Target, a Single Cache domain-containing protein from Oxalobacteraceae: MKRLMPWMLAMVLGSVTMLAGAQDYERGTADEAVALVKKAIAYYKQHGRDKVAAEVNLRTPLLREKDLYVFIMPLDEGPVIAHGGNAKLVGKRLYDLRDVDGVGFMQKFRDVANSKDGKGWVDYRWPNSLSGKIEPKSTYVERVGDLYFASGIYKPVR

Starting design, a 64-residue minibinder: QEEIEIILAQREGNVLFVIVKYNGISYVFFIPDDDDDDDDDDDDDEELKKKAYKFAEEYYRSRQ

A model of the two together, with the target as the first chain:
Amino acid sequence: MKRLMPWMLAMVLGSVTMLAGAQDYERGTADEAVALVKKAIAYYKQHGRDKVAAEVNLRTPLLREKDLYVFIMPLDEGPVIAHGGNAKLVGKRLYDLRDVDGVGFMQKFRDVANSKDGKGWVDYRWPNSLSGKIEPKSTYVERVGDLYFASGIYKPVR
Amino acid sequence: QEEIEIILAQREGNVLFVIVKYNGISYVFFIPDDDDDDDDDDDDDEELKKKAYKFAEEYYRSRQ
């Protein structure tokens, strides 16, 4: 007989106890996410790829706002260039990544970057380290040359 | 039948951030894990991947 109850309880309680970081964080807004992306792009144009990637990967205050972070991807199917939410993703080829609902959100980012406007929003589900849950997220994407820059917001659960 | 590969398993407090490749497609999960015995530091990357693999086996089996 399997001991499912402790494992199931741990899953549920684990979600609740993720609030152990009696954390006091502010959620960024859509306008703030767009502004952060444009700030990263301006920095990239001024200082080049290596410097903007370093600012993002080191999570410096320059490219952070509230719970927002930036990530930078190539337009081709190359590896992650920079990720302010999780630096261990850098160097991984994640273009086939899907969320828990099977949404190929990485491909949708590239579709937006390749669109007529070269910018827009993608909805998907992503882990929120501050809540310990997978939550609905909307990410703003903007293309610059052979890269795109992105930042997303966690939407209220309804 | 099923092929499960753990691409990344990383502790974030009481949860594991995990990327699983299942039959050629990669998926992201947060897995609850509040076992305090082995935390903090040194990663036991192999141990985190074992925990992630066990979760993935149960997860994909229950969907079939």
């Amino acid at each position: 007989m399997k001991r499912l109850m402790p494992w199931m309880l741990a899953m549920v309680l684990g979600s609740v106890t993720m609030l152990a970081g009696a954390q006091d964080y502010e959620r960024g807004t859509a306008d703030e996410a767009v502004a952060l992306v444009k700030k990263a792009i301006a920095y990239y144009k001024q200082h080049g790829r290596d410097k903007v990637a370093a600012e993002v990967n080191l999570r410096t205050p320059l490219l952070r706002e509230k719970d927002l972070y930036v990530f930078i991807m190539p337009l081709d199917e190359g590896p992650v260039i920079a990720h302010g939410g999780n630096a261990k993703l850098v160097g991984k080829r994640l273009y086939d990544l899907r969320d828990v609902d099977g949404v190929g959100f990485m491909q949708k980012f590239r579709d937006v970057a390749n669109s007529k406007d070269g910018k827009g929003w993608v909805d998907y589900r992503w882990p929120n380290s501050l809540s310990g849950k997978i939550e609905p997220k909307s990410t703003y994407v903007e293309r610059v040359g052979d890269l795109y820059f992105a930042s997303g917001i966690y939407k209220p659960v309804r | 039948q099923e092929e499960i590969e753990i691409i990344l398993a990383q502790r974030e407090g009481n949860v594991l951030f995990v990327i699983v490749k299942y039959n050629g497609i990669s998926y992201v999960f947060f897995i609850p894990d509040d076992d305090d015995d082995d935390d903090d530091d040194d990663d036991d990357d192999e141990e985190l991947k074992k925990k992630a693999y066990k979760f993935a086996e149960e997860y994909y089996r229950s969907r079939q």

Three binder strands face a site spanning the target's Asn86 to Gly102, mostly loops, and its strand residues from Trp126 to Ile134. All changes are in the binder, and every residue numbered above 64 is the target's. Structures and binding effects alike are computed rather than measured, so they may be mistaken.

## Trial 1

Q: Phe17 rests against the target's Leu89, Trp126 and Pro127, and Phe30 against Pro127–Ser129 and Gly132–Ile134. How would Phe17→Ala and Phe30→Ile change engagement?

A: They weaken predicted engagement, and the starting design stays the running best. No reliable pose emerges, possibly because removing both rings strips away too much nonpolar surface.

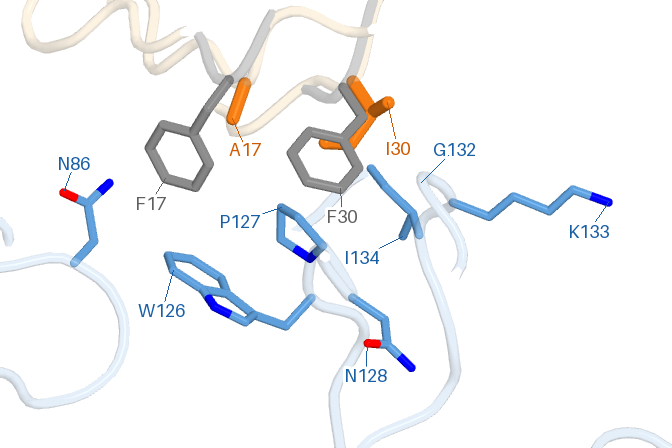
Phe17→Ala and Phe30→Ile near Trp126, Pro127 and Ile134, with old side chains gray, new ones orange and target residues blue. The close-ups each come from a single predicted structure, whose polar contacts are dashed; the description keeps to bonds found in a majority of the models.

## Trial 2

Q: Ser26 hydrogen-bonds to Asp96, touches Leu97 and pairs backbones with Arg98. Lys21 grazes Asp96, while Phe29 grazes Val100 and Ile134. How's binding affected by Lys21→Arg, Ser26→Val and Phe29→Val?

A: Very negatively, in the prediction. The binder cannot be placed reliably. Valine lacks a hydroxyl to offer Asp96, which may contribute.

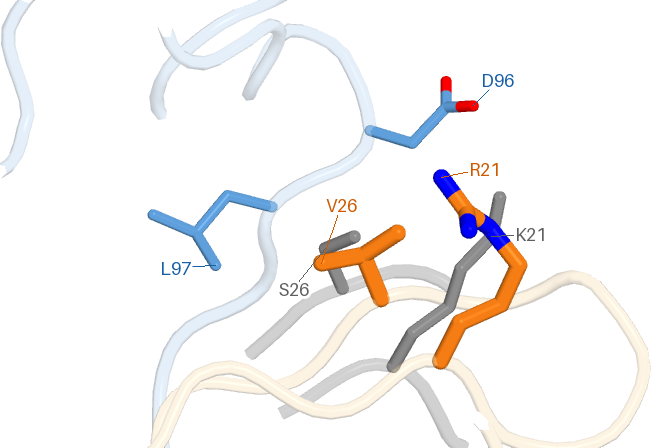
Ser26→Val and Lys21→Arg beside the target's Asp96 and Leu97.

## Trial 3

Q: Glu12 hydrogen-bonds to Ser129, while Val28 pairs backbones with Arg98 and touches Trp126 and Pro127. Is binding lost with Glu12→Leu and Val28→Ala?

A: No, it's predicted to be preserved, though the changes aren't kept. Both hydrogen bonds and some nearby packing go, perhaps offset by a new salt bridge from Lys21 to Asp96.

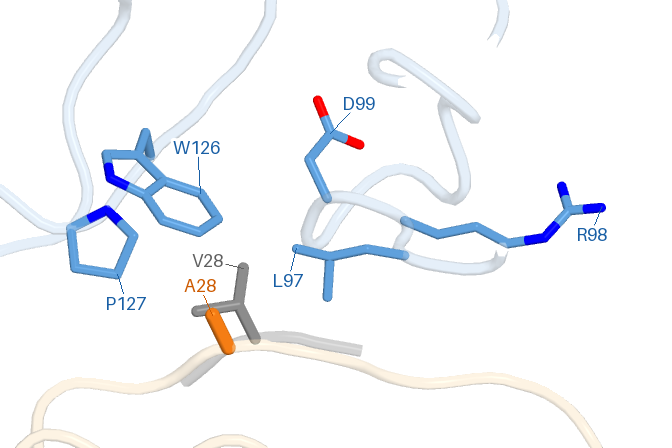
Val28→Ala among the target's Arg98, Trp126 and Pro127.

## Trial 4

Q: Leu8 lies against Lys88 and Lys92, and Ile19 against Leu94. Do Leu8→Trp and Ile19→Leu make a stronger binder than the running best, or a weaker one?

A: A much weaker one, as modelled, with no dependable pose. Tryptophan's bulk or leucine's different branching may spoil the fit.

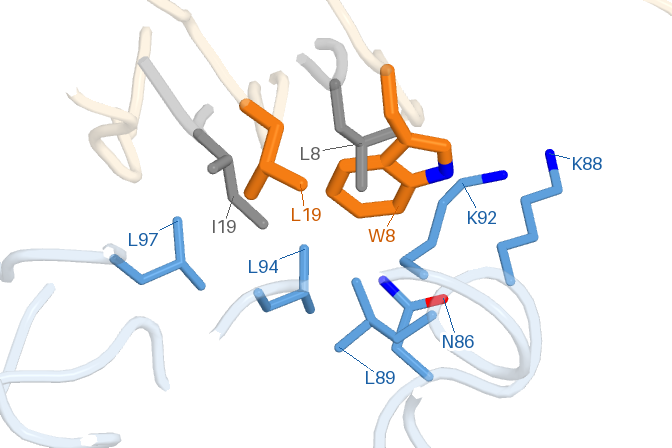
Leu8→Trp and Ile19→Leu near the target's Lys88, Lys92 and Leu94.

## Trial 5

Q: Val15 skims the target's Met18 and Gly132, Ser26 engages Asp96–Arg98, and Tyr27 leans on Arg98. Can I order Val15→Asn, Ser26→Thr and Tyr27→Arg without worrying about losing binding?

A: Yes, binding is predicted to improve greatly, and this becomes the running best. Thr26 retains serine's contacts, Arg27 hydrogen-bonds to Val100's backbone, and Asn15 only skims Gly132. The new bond and threonine's preference for strands may both help, though neither is tested alone.

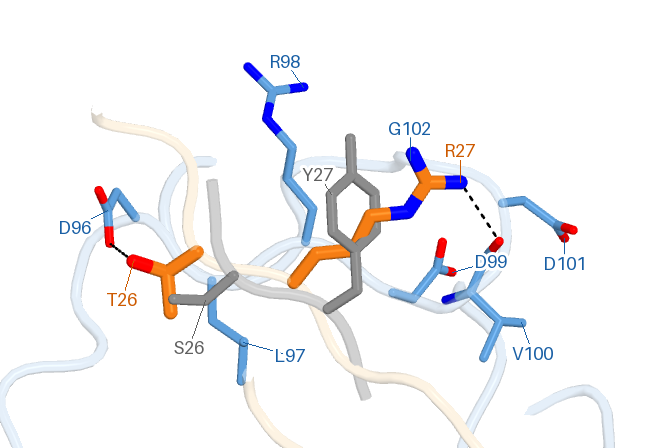
Ser26→Thr and Tyr27→Arg along the target's Asp96–Gly102 loop.

## Trial 6

Q: Glu12 grazes Ser129, Gly24 grazes Asp96, and Phe30 covers Pro127 and Gly132–Ile134. Is the binder worse after Glu12→Arg, Gly24→Ser and Phe30→His?

A: Yes, it's predicted to bind worse. Arg12 and His30 hydrogen-bond to the backbones of Gly85 and Gly132 respectively, but His30 misses Lys133. The new bonds may not repay the cost of taking polar groups out of water.

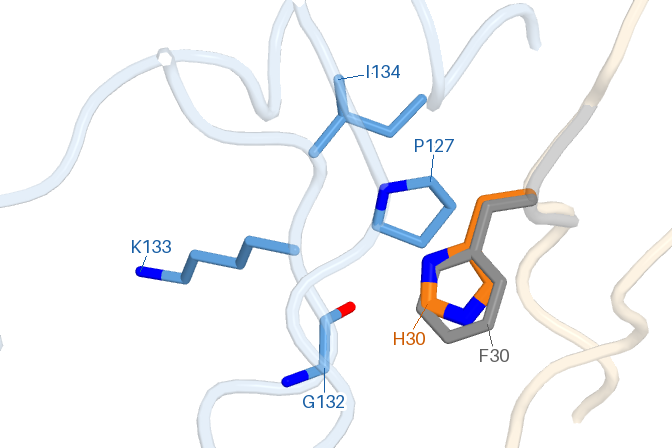
Phe30→His near the target's Pro127 and Gly132–Ile134, with the old binder laid onto the new pose.

## Trial 7

Q: Ile7 brushes Lys92 and Leu94, Leu8 meets Lys88 and Lys92, and Phe17 meets Leu89, Trp126 and Pro127. How would Ile7→Phe, Leu8→Asp and Phe17→Met change engagement?

A: They sharply weaken predicted engagement, leaving the pose uncertain. Aspartate might attract the lysines, but losing the packing of leucine and the Phe17 ring plausibly costs more.

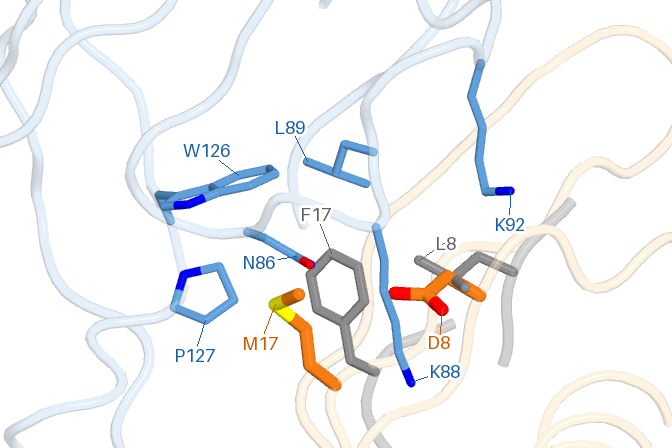
Leu8→Asp and Phe17→Met near the target's Lys88, Lys92 and Trp126.

## Trial 8

Q: Leu8 and Phe17 hold those same contacts, while Val28 pairs with Arg98 and touches Trp126. How's binding affected by Leu8→Met, Phe17→Glu and Val28→Ala?

A: Very negatively, as computed, and no trustworthy pose results. A likely cause is glutamate's charge facing the nonpolar Leu89, Trp126 and Pro127.

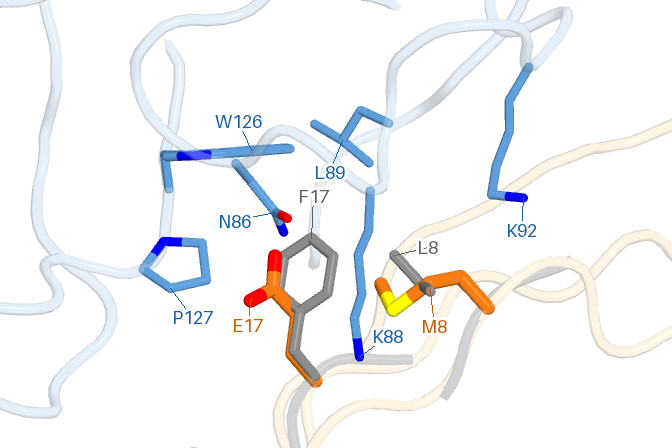
Leu8→Met and Phe17→Glu near the target's Lys88 and Trp126, with the variant laid onto the earlier pose.

## Trial 9

Q: Ile7 brushes Lys92 and Leu94, and Asp45, in the binder's helix, brushes Lys88. Is binding lost with Ile7→Thr and Asp45→Ser?

A: Yes, predicted binding declines. Thr7's backbone hydrogen-bonds to Lys92, Ser45 makes no lasting contact, and the binder's Asp43 reaches Lys88. These contacts don't explain the decline.

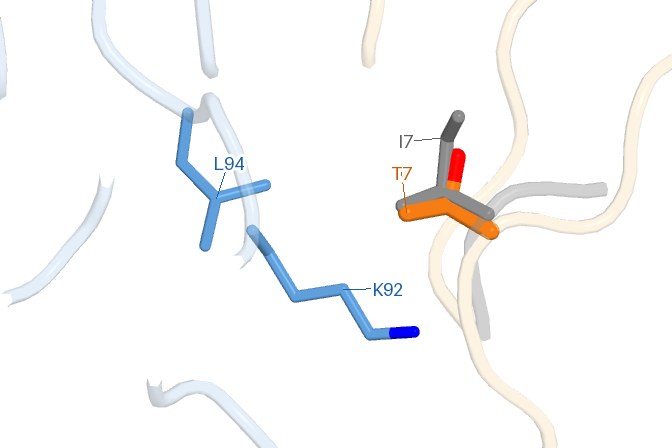
Ile7→Thr beside the target's Lys92 and Leu94.

## Trial 10

Q: Arg27 bonds to Val100's backbone, and Val28 meets Arg98 and Trp126. Which describes the variant with Arg27→Trp and Val28→Asp: stronger than the running best, or weaker?

A: Far weaker, by prediction. Trp27 lies against Arg98 and Gly102 without arginine's hydrogen bond. Asp28 bonds to Val100's backbone but presses against Asp99, where like charges probably repel.

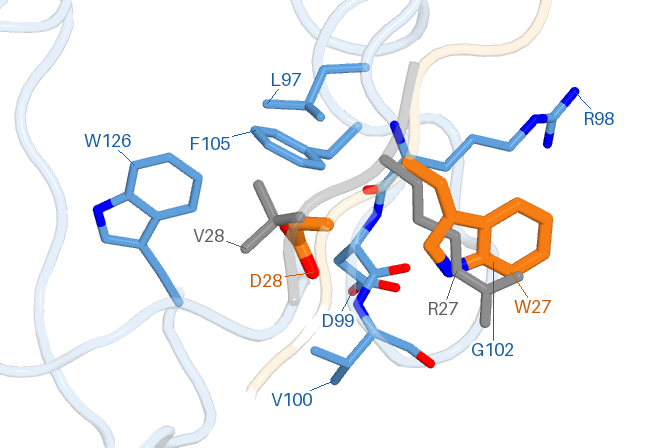
Arg27→Trp and Val28→Asp near the target's Arg98, Asp99 and Val100.

## Trial 11

Q: Glu12 grazes Ser129, and Arg27 holds Val100's backbone. Can I order Glu12→Leu and Arg27→Tyr without risking binding?

A: No, binding is expected to drop. Leu12 hardly reaches Asn86, and Tyr27 rests on Arg98 without bonding to Val100, which suggests that arginine's bond is useful.

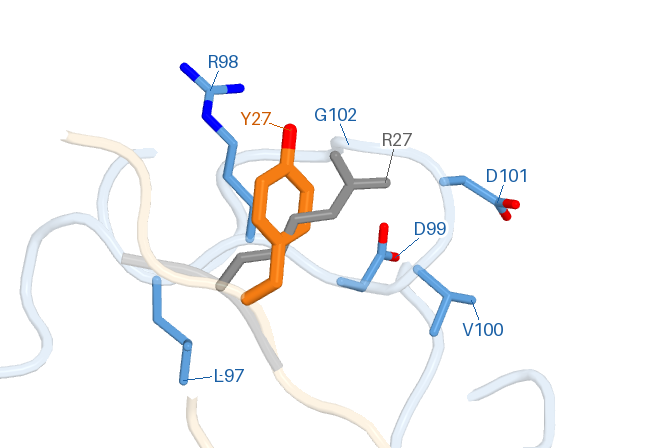
Arg27→Tyr beside the target's Arg98 and Val100.

## Trial 12

Q: Gln10 hydrogen-bonds to Asn86 and touches Lys88, Ile19 meets Leu94, and Val28 meets Arg98 and Trp126. Is the binder worse after Gln10→Arg, Ile19→Lys and Val28→Tyr?

A: Yes, it's modelled as far worse, with no reliable placement. A charge beside Leu94 and a large ring crowding position 28 are both plausible causes.

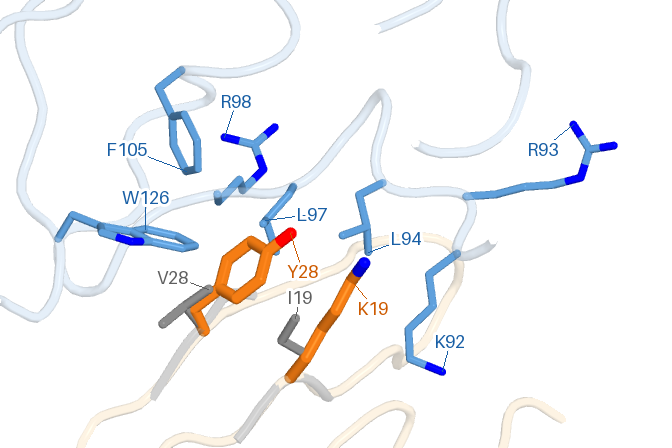
Ile19→Lys and Val28→Tyr near the target's Leu94, Arg98 and Trp126, with the variant laid onto the earlier pose.

## Trial 13

Q: Ile19 touches Leu94, and Phe30 covers Pro127 and Gly132–Ile134. How would Ile19→Met and Phe30→Ser change engagement?

A: They greatly weaken computed engagement. Met19 reaches Leu89 and Leu94, and Ser30 bonds to Gly132's backbone while still touching Pro127 and Ile134. However, Val28 loses its backbone bond to Arg98, so the strand may sit less well.

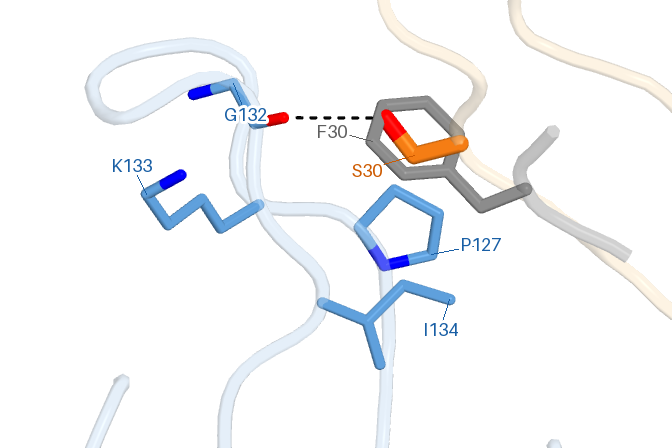
Phe30→Ser near the target's Pro127, Gly132 and Ile134.

## Trial 14

Q: Glu12 still grazes Ser129, and Val28 pairs with Arg98 and touches Trp126. How's binding affected by Glu12→Leu and Val28→Ala on this running best?

A: Positively, in the prediction, and both changes carry forward. Leu12 settles against Pro127, while Ala28 keeps the Arg98 bond and meets Asp99. In trial 3 the same pair loses that bond and brings no gain, so its value probably depends on neighbors such as Thr26 and Arg27.

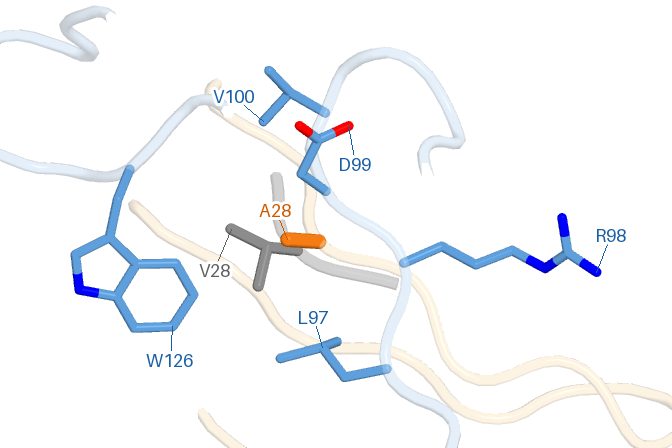
Val28→Ala near the target's Arg98, Asp99 and Trp126.

## Trial 15

Q: Phe30 now touches Lys133 and Ile134, while Ile31 has no lasting target contact. Is binding lost with Phe30→Asp and Ile31→Val?

A: No, a gain is predicted, making this the running best. Asp30 touches Ile134, Val31 stays off the interface, and Leu12 spreads onto Gly132 and Lys133. Leucine may take over the ring's packing role, an option the earlier variants at position 30 lack.

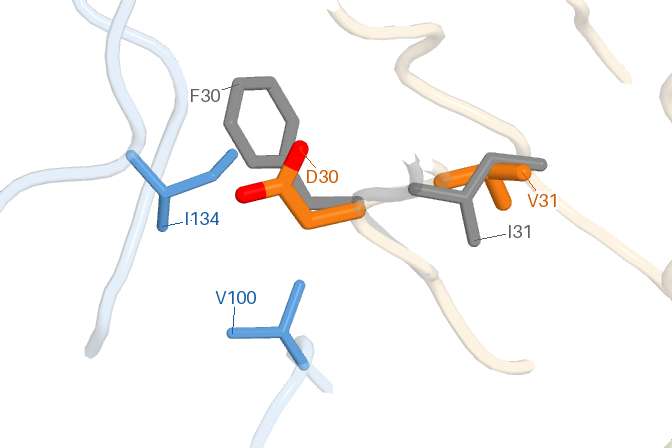
Phe30→Asp and Ile31→Val near the target's Val100 and Ile134, with the old binder laid onto the new pose.

## Trial 16

Q: Ala28 pairs with Arg98 and touches Asp99, and Asp30 touches Ile134. Do Ala28→Pro and Asp30→Gln give a stronger binder or a weaker one?

A: A far weaker one, as modelled. Pro28 contacts Arg98–Val100 and Gln30 keeps Ile134, but the pose shifts, and positions 26 and 28 both lose their backbone bonds to Arg98. Proline has no amide hydrogen and likely breaks the pairing.

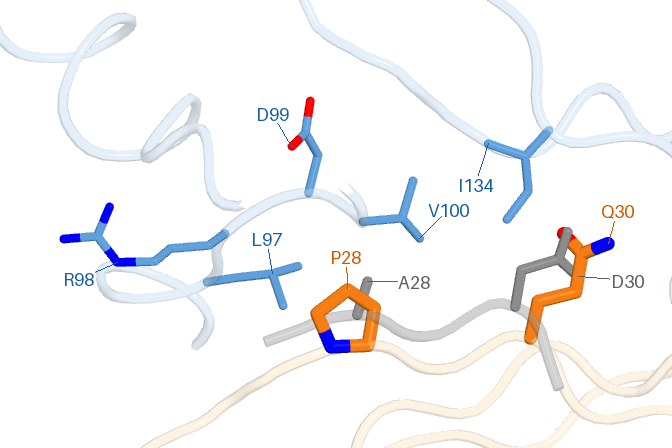
Ala28→Pro and Asp30→Gln near the target's Arg98–Val100 and Ile134.

## What the target wants

The overall best, from trial 15, is predicted to bind far better than the start: QEEIEIILAQRLGNNLFVIVKYNGITRAFDVPDDDDDDDDDDDDDEELKKKAYKFAEEYYRSRQ

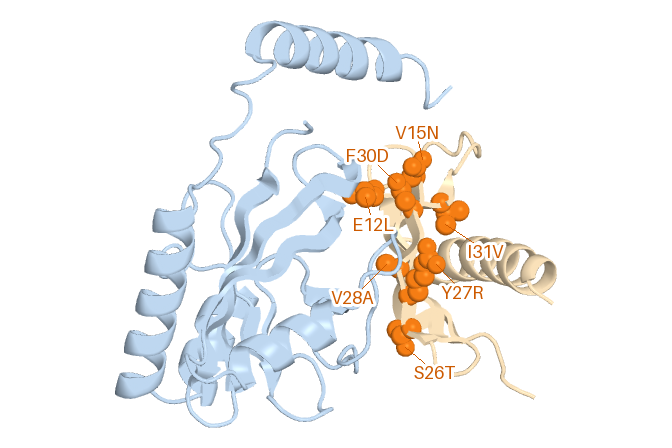
The final complex, with the target pale blue, the binder pale orange and side chains that differ from the start as orange spheres.

The predictions favor a binder strand whose positions 26 and 28 pair backbones with the target's Arg98. They favor threonine's hydroxyl at 26 for Asp96, arginine at 27 for Val100's backbone, and a small nonpolar residue at 28.

Beside that strand, they favor Leu8 on Lys88, a polar Gln10 bonding to Asn86, an aromatic Phe17 on Trp126 and Pro127, and Ile19 on Leu94 and Leu97. The target's Pro127 and Gly132–Ile134 appear to need nonpolar cover, and with Leu12 supplying it, position 30 can be aspartate.

Because the changes come in groups, individual blame is uncertain. Still, the predictions argue against proline, aspartate or tyrosine at 28, aromatic rings at 27, charges at 17 or 19, and giving up Leu8, the ring at 17 or the hydroxyl at 26.